The target was YsnE, a putative bacterial N-acetyltransferase: MATVRHIFTEYAQSLNVDLCFQDFEAELQQLPGEYAAPRGALLLAMVDGEVAGCCALRPLDSADSPNASEMKRLYVRPAFRRLGLGRQLAEAILDAARQCGYSCVLLDTLDEMETARALYEDLGFEEIPPYYHNPLPGAHYLKVML

The starting design was a minibinder of 73 residues: RRRRRIVIVQLVEYEHDGRRFEFAIIIEKDEGGRLRYEAFYEDARDPGRFEFVASVDDFRVLLAAIRAFIRRR

Here is the predicted structure of the unmutated complex.
Amino acid sequence: MATVRHIFTEYAQSLNVDLCFQDFEAELQQLPGEYAAPRGALLLAMVDGEVAGCCALRPLDSADSPNASEMKRLYVRPAFRRLGLGRQLAEAILDAARQCGYSCVLLDTLDEMETARALYEDLGFEEIPPYYHNPLPGAHYLKVML
Amino acid sequence: RRRRRIVIVQLVEYEHDGRRFEFAIIIEKDEGGRLRYEAFYEDARDPGRFEFVASVDDFRVLLAAIRAFIRRR
């Protein structure tokens, strides 16, 4: 789990936004936490034995989307970009979600980066209204049916 | 051109009788899109050393093998 805490911290630093630091630190301390098998998944991408990226899946109990899950913390380290890792991680999370028996996968994204949006569209994600957590300014919410 | 070895790994942790057991699961997809899983155990007292647990094509079967591995310890 130390490796996961490190790459999650790198992800948080890369966003140029204040994550709620107490909530983020609690998540790190509790790892695997909500991402624990069998209801969740915590994935790493490795390239030639080096940690290159991560992504995680957790259950999302929502009245508006029953039997739902949430993809979080999709990150590829800059040195390993242009290798298709973001897509491979996202596809692996979708495979994990199907395997767990979830009906859908949701995600939120804090910016409108064209590359991430194109990837999610290719995977079948569609934009939806914010799900019942307090929405962050500038955030977009996406959903794909499995 | 030199090939880059890309591997997707799922990290799994279990607690049994107050002991923590950590596993790395290599996830592979074949040409037909079928998933395969290889689980390895990592002893927290000797990080970086992995012991083979199971190789299967069904994740529920893999989790059962992991649980059986834990019970033998």
């Amino acid at each position: 789990m130390a490796t996961v805490r490190h790459i999650f911290t790198e992800y948080a630093q890369s966003l140029n936004v204040d994550l709620c630091f107490q909530d983020f630190e609690a998540e790190l301390q509790q790892l695997p936490g909500e991402y624990a098998a069998p209801r969740g998944a915590l994935l790493l991408a490795m390239v030639d034995g080096e940690v290159a990226g991560c992504c995680a899946l957790r259950p999302l109990d929502s009245a508006d989307s029953p039997n739902a899950s949430e993809m979080k913390r999709l990150y590829v380290r800059p040195a390993f970009r242009r290798l298709g890792l973001g897509r491979q991680l996202a596809e692996a999370i979708l495979d994990a979600a199907r395997q767990c028996g979830y009906s859908c996968v949701l995600l939120d994204t804090l910016d409108e980066m064209e590359t991430a949006r194109a990837l999610y569209e290719d995977l079948g994600f569609e934009e939806i209204p914010p799900y019942y957590h307090n929405p962050l300014p500038g955030a977009h919410y996406l959903k794909v049916m499995l | 051109r030199r090939r880059r070895r890309i591997v997707i790994v799922q990290l799994v942790e279990y607690e049994h009788d107050g002991r923590r057991f950590e596993f790395a699961i290599i996830i592979e997809k074949d040409e037909g899109g079928r998933l395969r899983y290889e689980a390895f155990y990592e002893d927290a007292r000797d990080p970086g050393r992995f012991e083979f647990v199971a190789s299967v094509d069904d994740f529920r079967v893999l989790l059962a093998a992991i649980r059986a591995f834990i019970r033998r310890r």

The site centred on a target strand running from Leu42 to Val47. The binder's first strand lay alongside it, with Val7, Val9 and Leu11 making backbone hydrogen bonds to target Met46, Leu44 and Leu42, respectively. Binder Lys29, Leu35 and Tyr37 reached a target helix bearing Asp95 and Gln99. All structures and effects on binding described here were computed rather than measured. Each mutant was made from the best design so far, called the working design.

## Mutant 1: position 12

In the predictions, swapping binder valine 12 to tyrosine appeared to compromise binding. Both side chains rested against target Ala37, so the larger ring found no new partner, while binder Tyr37 lost its hydrogen bond to target Gln99. Valine was retained.

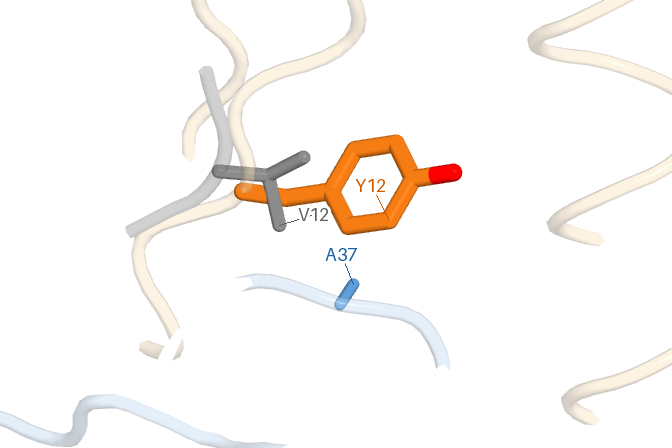
Valine 12 to tyrosine beside target Ala37, with the old side chain gray, the new one orange and the target blue. Throughout, dashed lines are the polar contacts of just the one model drawn; the text counts only contacts that most of the models share.

## Mutant 2: positions 3 and 59

Carrying arginine 3 to phenylalanine and phenylalanine 59 to leucine, the binder formed a weaker predicted interaction than the working design. Loop position 3 went from no stable contact to grazing target Asp48, and helix position 59 only brushed target Gln99 with either residue. These contacts did not explain the decline, and neither swap was kept.

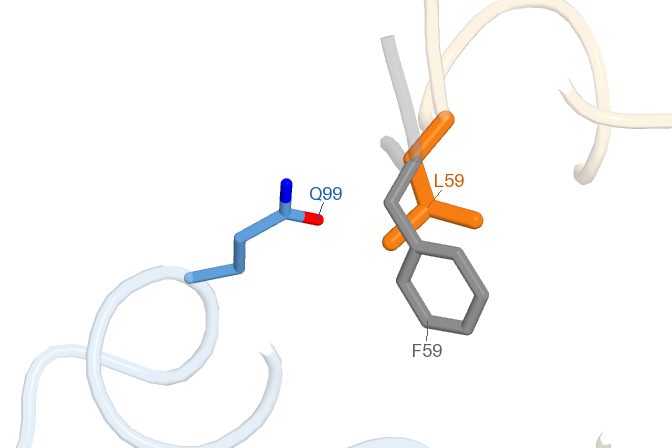
Phenylalanine 59 to leucine, with target Gln99.

## Mutant 3: position 35

The prediction for leucine 35 to glutamate placed it below the working design. Leucine, on the binder's third strand, had lain against target Asp95. Glutamate brought a negative charge close to that negative side chain, making repulsion the likely cause. Leucine stayed.

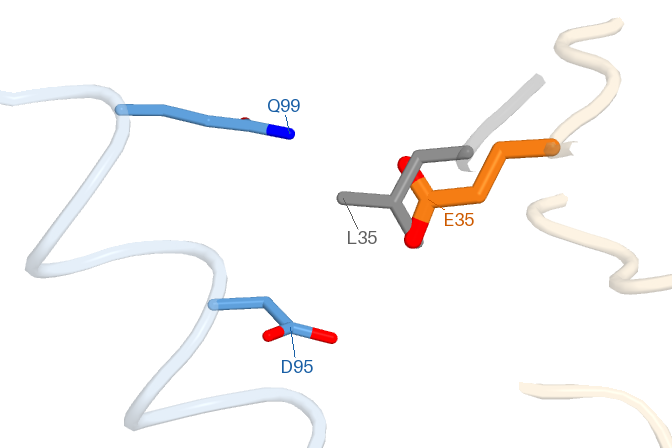
Leucine 35 to glutamate, with target Asp95 and Gln99.

## Mutant 4: position 59

With phenylalanine 59 to leucine alone, modelled binding suffered. The faint contact with target Gln99 disappeared, and the interface shifted. Binder Val7 and Ile8 gained contacts with target Met46 and Leu89, but binder Val12, Leu35 and Tyr37 lost theirs with target Ala37, Asp95 and Gln99. The ring may have helped to seat the binder, and it was retained.

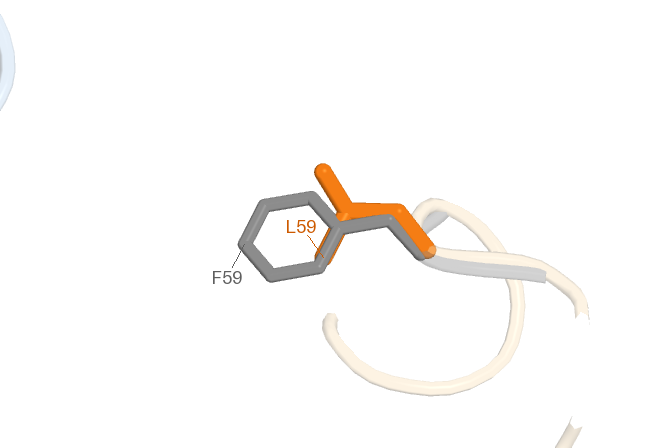
Phenylalanine 59 to leucine, with the old binder laid onto the new pose.

## Mutant 5: positions 10 and 27

Glutamine 10 to leucine, together with isoleucine 27 to phenylalanine, appeared to compromise predicted binding severely. On the first strand, Leu10 kept glutamine's contact with target Leu43 and added Ala41. On the second, position 27 lost its light touch on target Leu43. Although binder Ile8 gained target Leu89, the salt bridge from binder Lys29 to target Asp95 broke, and binder Val12 and Leu35 lost their packing. Neither swap could be blamed alone, and both were dropped.

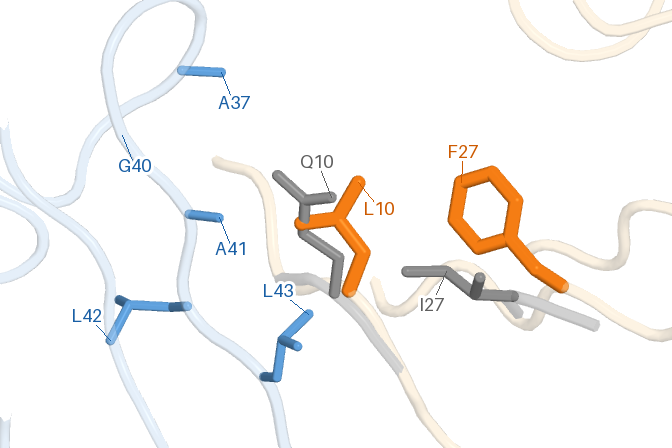
Glutamine 10 to leucine and isoleucine 27 to phenylalanine, with target residues including Ala41 and Leu43.

## Mutant 6: position 9

Carrying valine 9 to isoleucine, the binder formed a stronger predicted interaction than the working design. This first-strand residue kept its backbone hydrogen bond to target Leu44, and its side chain now nestled against both Leu44 and Met46. Isoleucine shares the beta branching that suits valine to a strand, and its extra carbon probably let it reach these hydrophobic neighbours. This mutant became the working design.

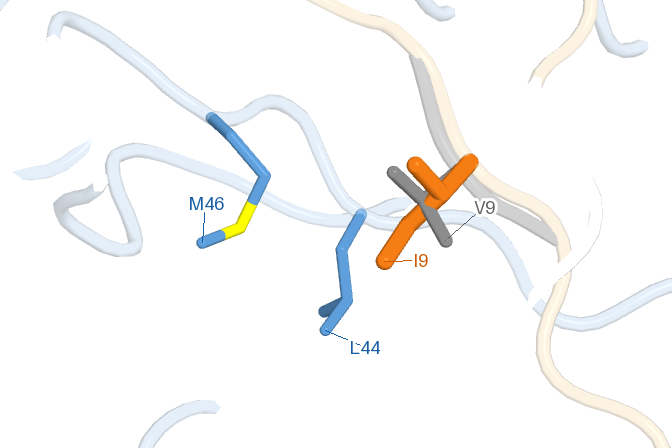
Valine 9 to isoleucine, with target Leu44 and Met46.

## Mutant 7: positions 2 and 7

Computation placed arginine 2 to lysine plus valine 7 to leucine about level with the working design. Loop position 2 had no lasting target contact in either form. Position 7 kept its hydrogen bond to target Met46, which involved only backbone atoms. Binder Ile9 lost its packing against target Leu44 at no evident cost. The swaps were not carried forward.

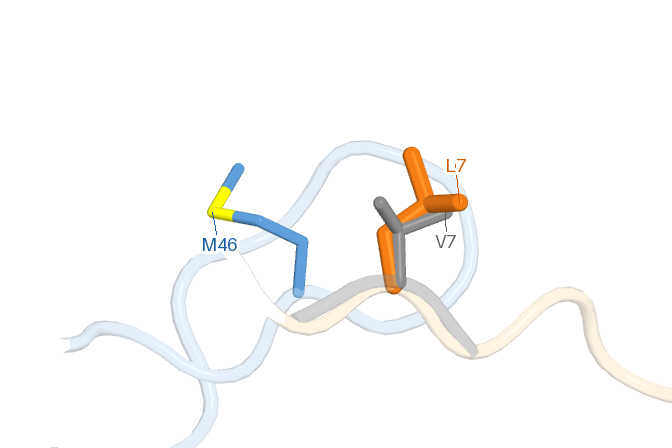
Valine 7 to leucine, with target Met46.

## Mutant 8: position 59

When phenylalanine 59 to leucine was made in the design containing Ile9, predicted binding suffered greatly. Here the ring had packed against target Gln99, which leucine only skimmed. A new contact between binder Ile8 and target Leu43 did not compensate. The ring's closer fit in this background may explain the larger penalty, and phenylalanine stayed.

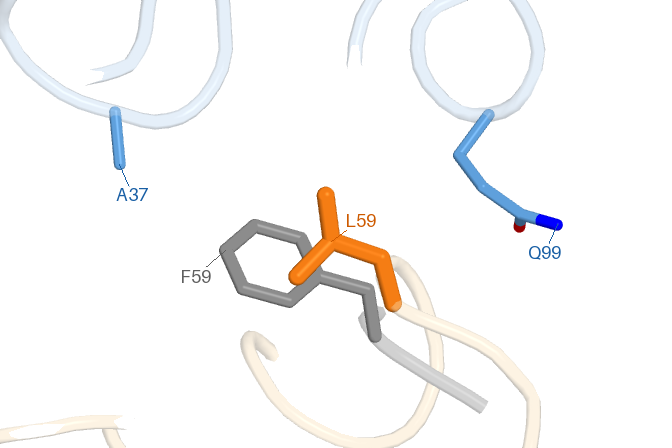
Phenylalanine 59 to leucine, with target Ala37 and Gln99.

## Mutant 9: positions 8 and 13

Isoleucine 8 to valine with glutamate 13 to leucine appeared to weaken modelled binding sharply. Both sat on the first strand, Ile8 against target Ala45 and Leu89, and Glu13 against target Pro32. The mutant could not be placed reliably on the target, so its contacts were unknown. Shortening Ile8 might have left a hydrophobic gap, but the two effects could not be separated. Both swaps were discarded.

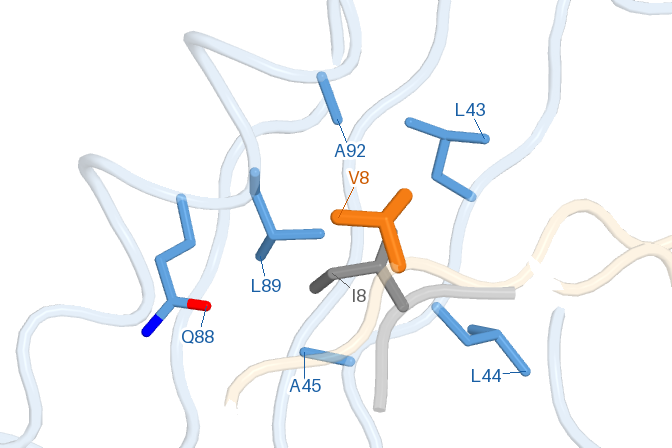
Isoleucine 8 to valine, laid onto the earlier design's pose, with target residues including Ala45 and Leu89.

## Mutant 10: position 3

Carrying arginine 3 to leucine, the binder formed a predicted interaction that roughly matched that of the working design. Arginine had made no consistent contact, and leucine merely brushed target Asp48, suggesting that this loop position contributed little. The working design was unchanged.

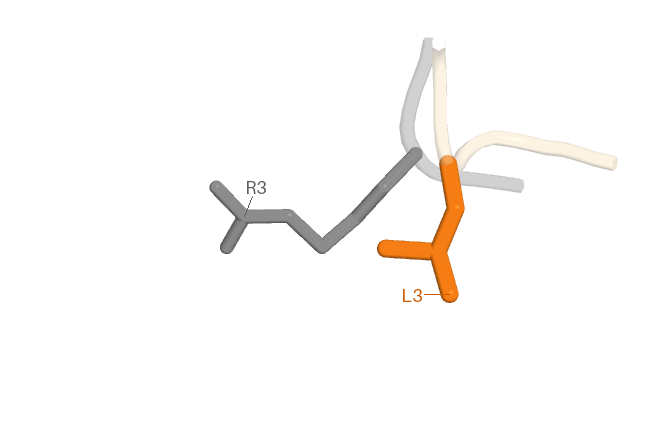
Arginine 3 to leucine in the binder.

## Mutant 11: positions 35 and 59

The prediction for leucine 35 to valine with phenylalanine 59 to valine placed it far below the working design. The original side chains had reached target Asp95 and Gln99, respectively, but neither valine held a contact, probably because it was too short. Binder Gln10 also lost its packing against target Ala41. Each swap's share was unresolved, and neither was kept.

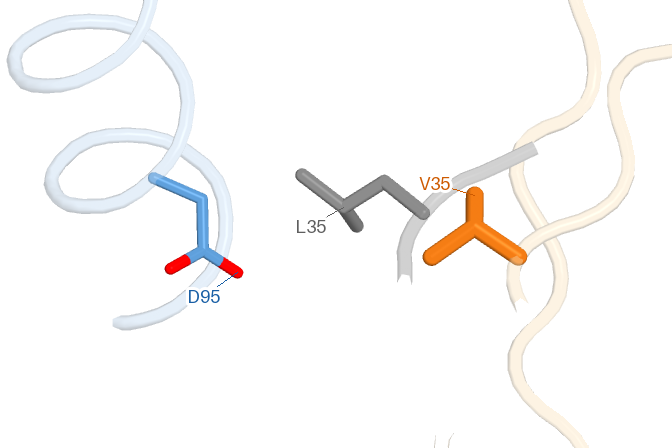
Leucine 35 to valine, with target Asp95.

## Mutant 12: position 10

With glutamine 10 to valine, computed binding suffered heavily. Glutamine had stretched across target Ala41 and Leu43, whereas the mutant gave no trustworthy arrangement of the complex. Valine favours strands but lacks glutamine's length and polar tip. Either might have mattered, since the longer nonpolar leucine had also fared badly, albeit in a double swap. Glutamine remained.

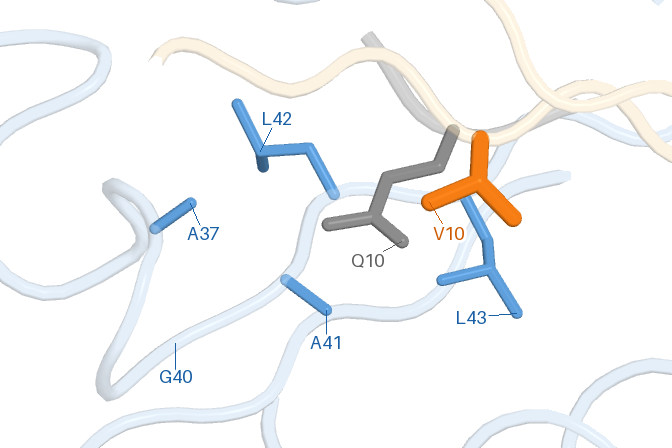
Glutamine 10 to valine, with target residues including Ala41 and Leu43.

## Mutant 13: position 47

In the predictions, proline 47 to lysine appeared to be neutral. Neither residue in this binder loop engaged the target steadily, which probably explained why added charge and flexibility mattered little. The swap was not adopted.

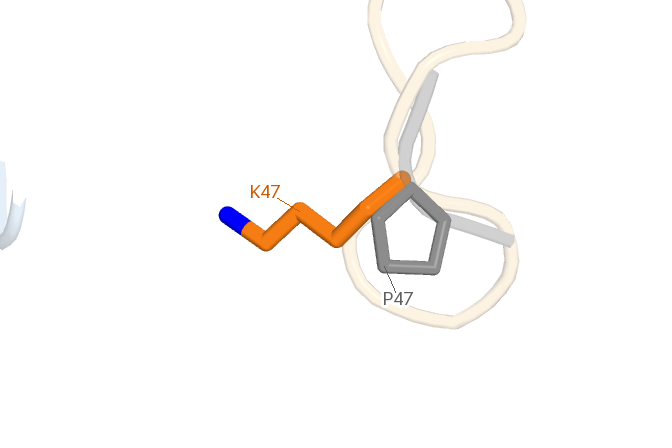
Proline 47 to lysine in the binder.

## Mutant 14: positions 8 and 13

Carrying isoleucine 8 to methionine and glutamate 13 to arginine, the binder formed a far weaker predicted interaction than the working design. No dependable pose emerged to show what became of the contacts with target Ala45, Leu89 and Pro32. The flexible, unbranched methionine, the charge reversal or both could have been responsible. The pair was set aside.

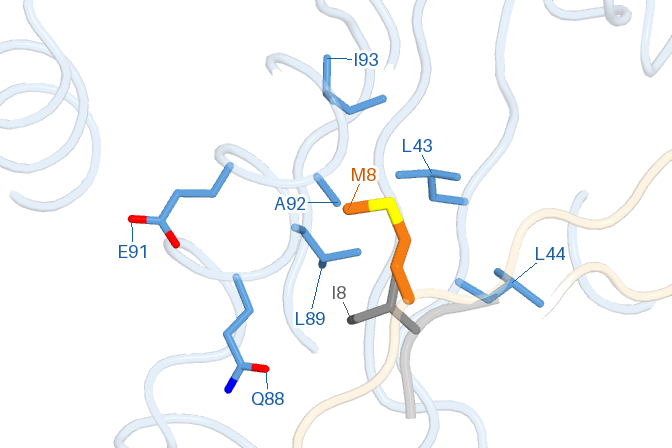
Isoleucine 8 to methionine, laid onto the earlier design's pose, with target residues including Leu43, Leu89 and Ala92.

## Mutant 15: positions 7 and 59

Modelling placed valine 7 to methionine plus phenylalanine 59 to alanine far below the working design. Binder Met7 kept the backbone bond to target Met46 and added side-chain packing there. Binder Ala59, however, scarcely reached target Gln99, and binder Gln10 lost contact with target Ala41. Given the single swaps at position 59, removal of the ring was the likelier cause, though it was not isolated here. Neither swap was retained.

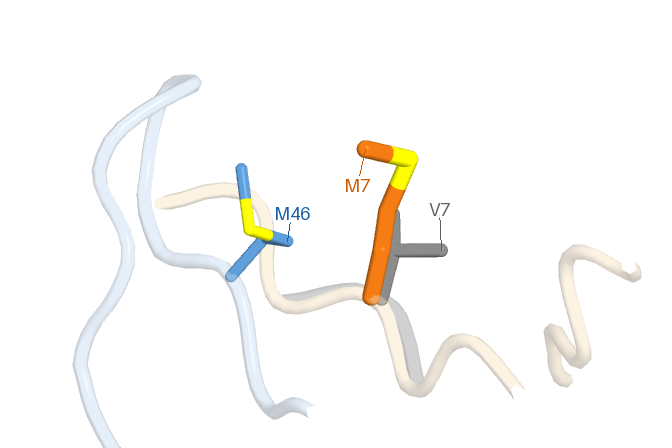
Valine 7 to methionine, with target Met46.

## Mutant 16: positions 11 and 48

With leucine 11 to valine and glycine 48 to serine, predicted binding improved. On the first strand, Val11 preserved leucine's backbone bond to target Leu42 and its packing against Leu44, and also met target Met1 and Val4. Target Met1 additionally gained packing from binder Glu13 and a hydrogen bond to its backbone from binder Glu22. The compact valine may have let the target's amino terminus settle closer. Binder loop position 48 had no stable contact before or after, but an indirect contribution could not be excluded. Both swaps entered the working design.

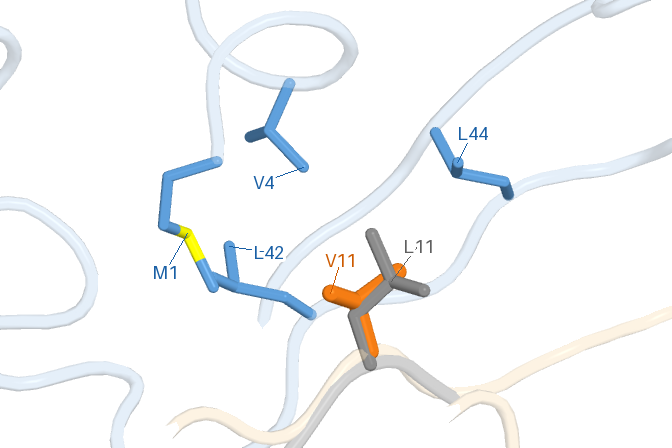
Leucine 11 to valine, with target Met1, Val4, Leu42 and Leu44.

## Mutant 17: position 8

Isoleucine 8 to threonine appeared to compromise computed binding severely. Isoleucine had fitted against target Ala45 and Leu89, while the mutant's placement was uncertain. Threonine is also beta-branched, but it is smaller and carries a hydroxyl group, probably a poor match for this nonpolar patch. Isoleucine was kept.

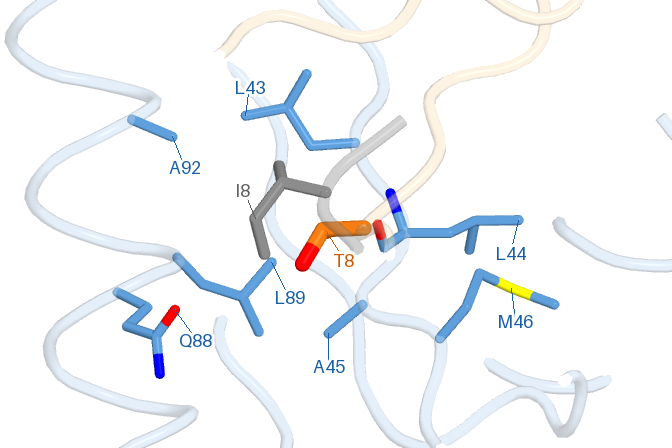
Isoleucine 8 to threonine, laid onto the earlier design's pose, with target residues including Ala45 and Leu89.

## Mutant 18: positions 5 and 61

Carrying arginine 5 to glycine and valine 61 to aspartate, the binder formed a weaker predicted interaction than the working design. Loop position 5 kept its backbone pairing with target Asp48 but lost a further hydrogen bond to that residue, and binder Arg4 came away from target Val47. Helix position 61 had no steady contact in either form. Glycine may have loosened the loop, or aspartate may have unsettled the helix. Both swaps were dropped.

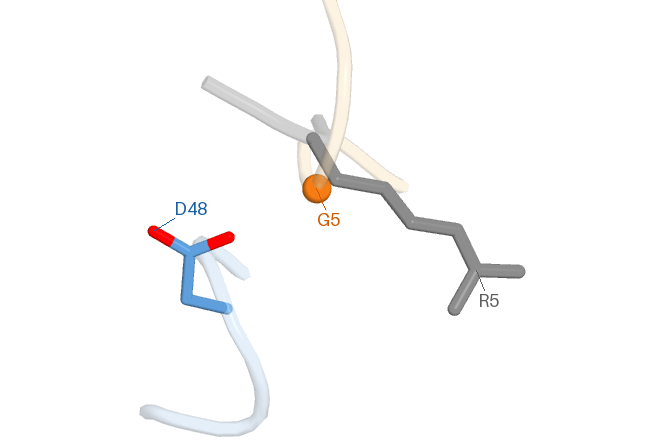
Arginine 5 to glycine, with target Asp48.

## The final design and the target's preferences

The best design was mutant 16, which combined valine 9 to isoleucine, leucine 11 to valine and glycine 48 to serine, and was predicted to bind better than the starting design: RRRRRIVIIQVVEYEHDGRRFEFAIIIEKDEGGRLRYEAFYEDARDPSRFEFVASVDDFRVLLAAIRAFIRRR

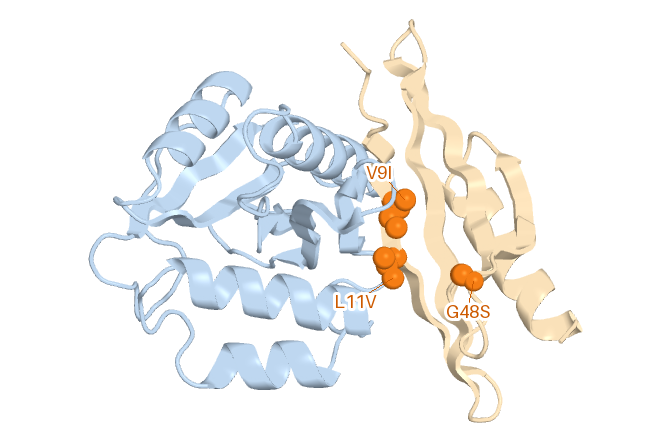
The whole final complex, with the target pale blue, the binder pale orange and the side chains that differ from the start as orange spheres.

The predictions favoured a binder strand paired with the target's, with binder positions 7, 9 and 11 supplying backbone hydrogen bonds in a confidently modelled final interface. Branched hydrophobic side chains of particular sizes suited this strand: Ile8 against target Ala45 and Leu89, Ile9 against target Leu44 and Met46, and Val11, tested only alongside Ser48, against target Met1, Val4 and Leu44. Glutamine was preferred at position 10, and valine over tyrosine at 12.

Beyond the strand, the models favoured uncharged Leu35 beside target Asp95, which also formed a salt bridge with binder Lys29. They also favoured the large aromatic Phe59, which lay against target Ala37 in the final complex, as every mutant with a smaller residue there fared worse. The clearest things to avoid in the binder were a small polar residue at 8, valine at 10, a negative charge at 35 and loss of the ring at 59. Swaps at loop positions 2, 3 and 47, which hardly met the target, offered no predicted gain.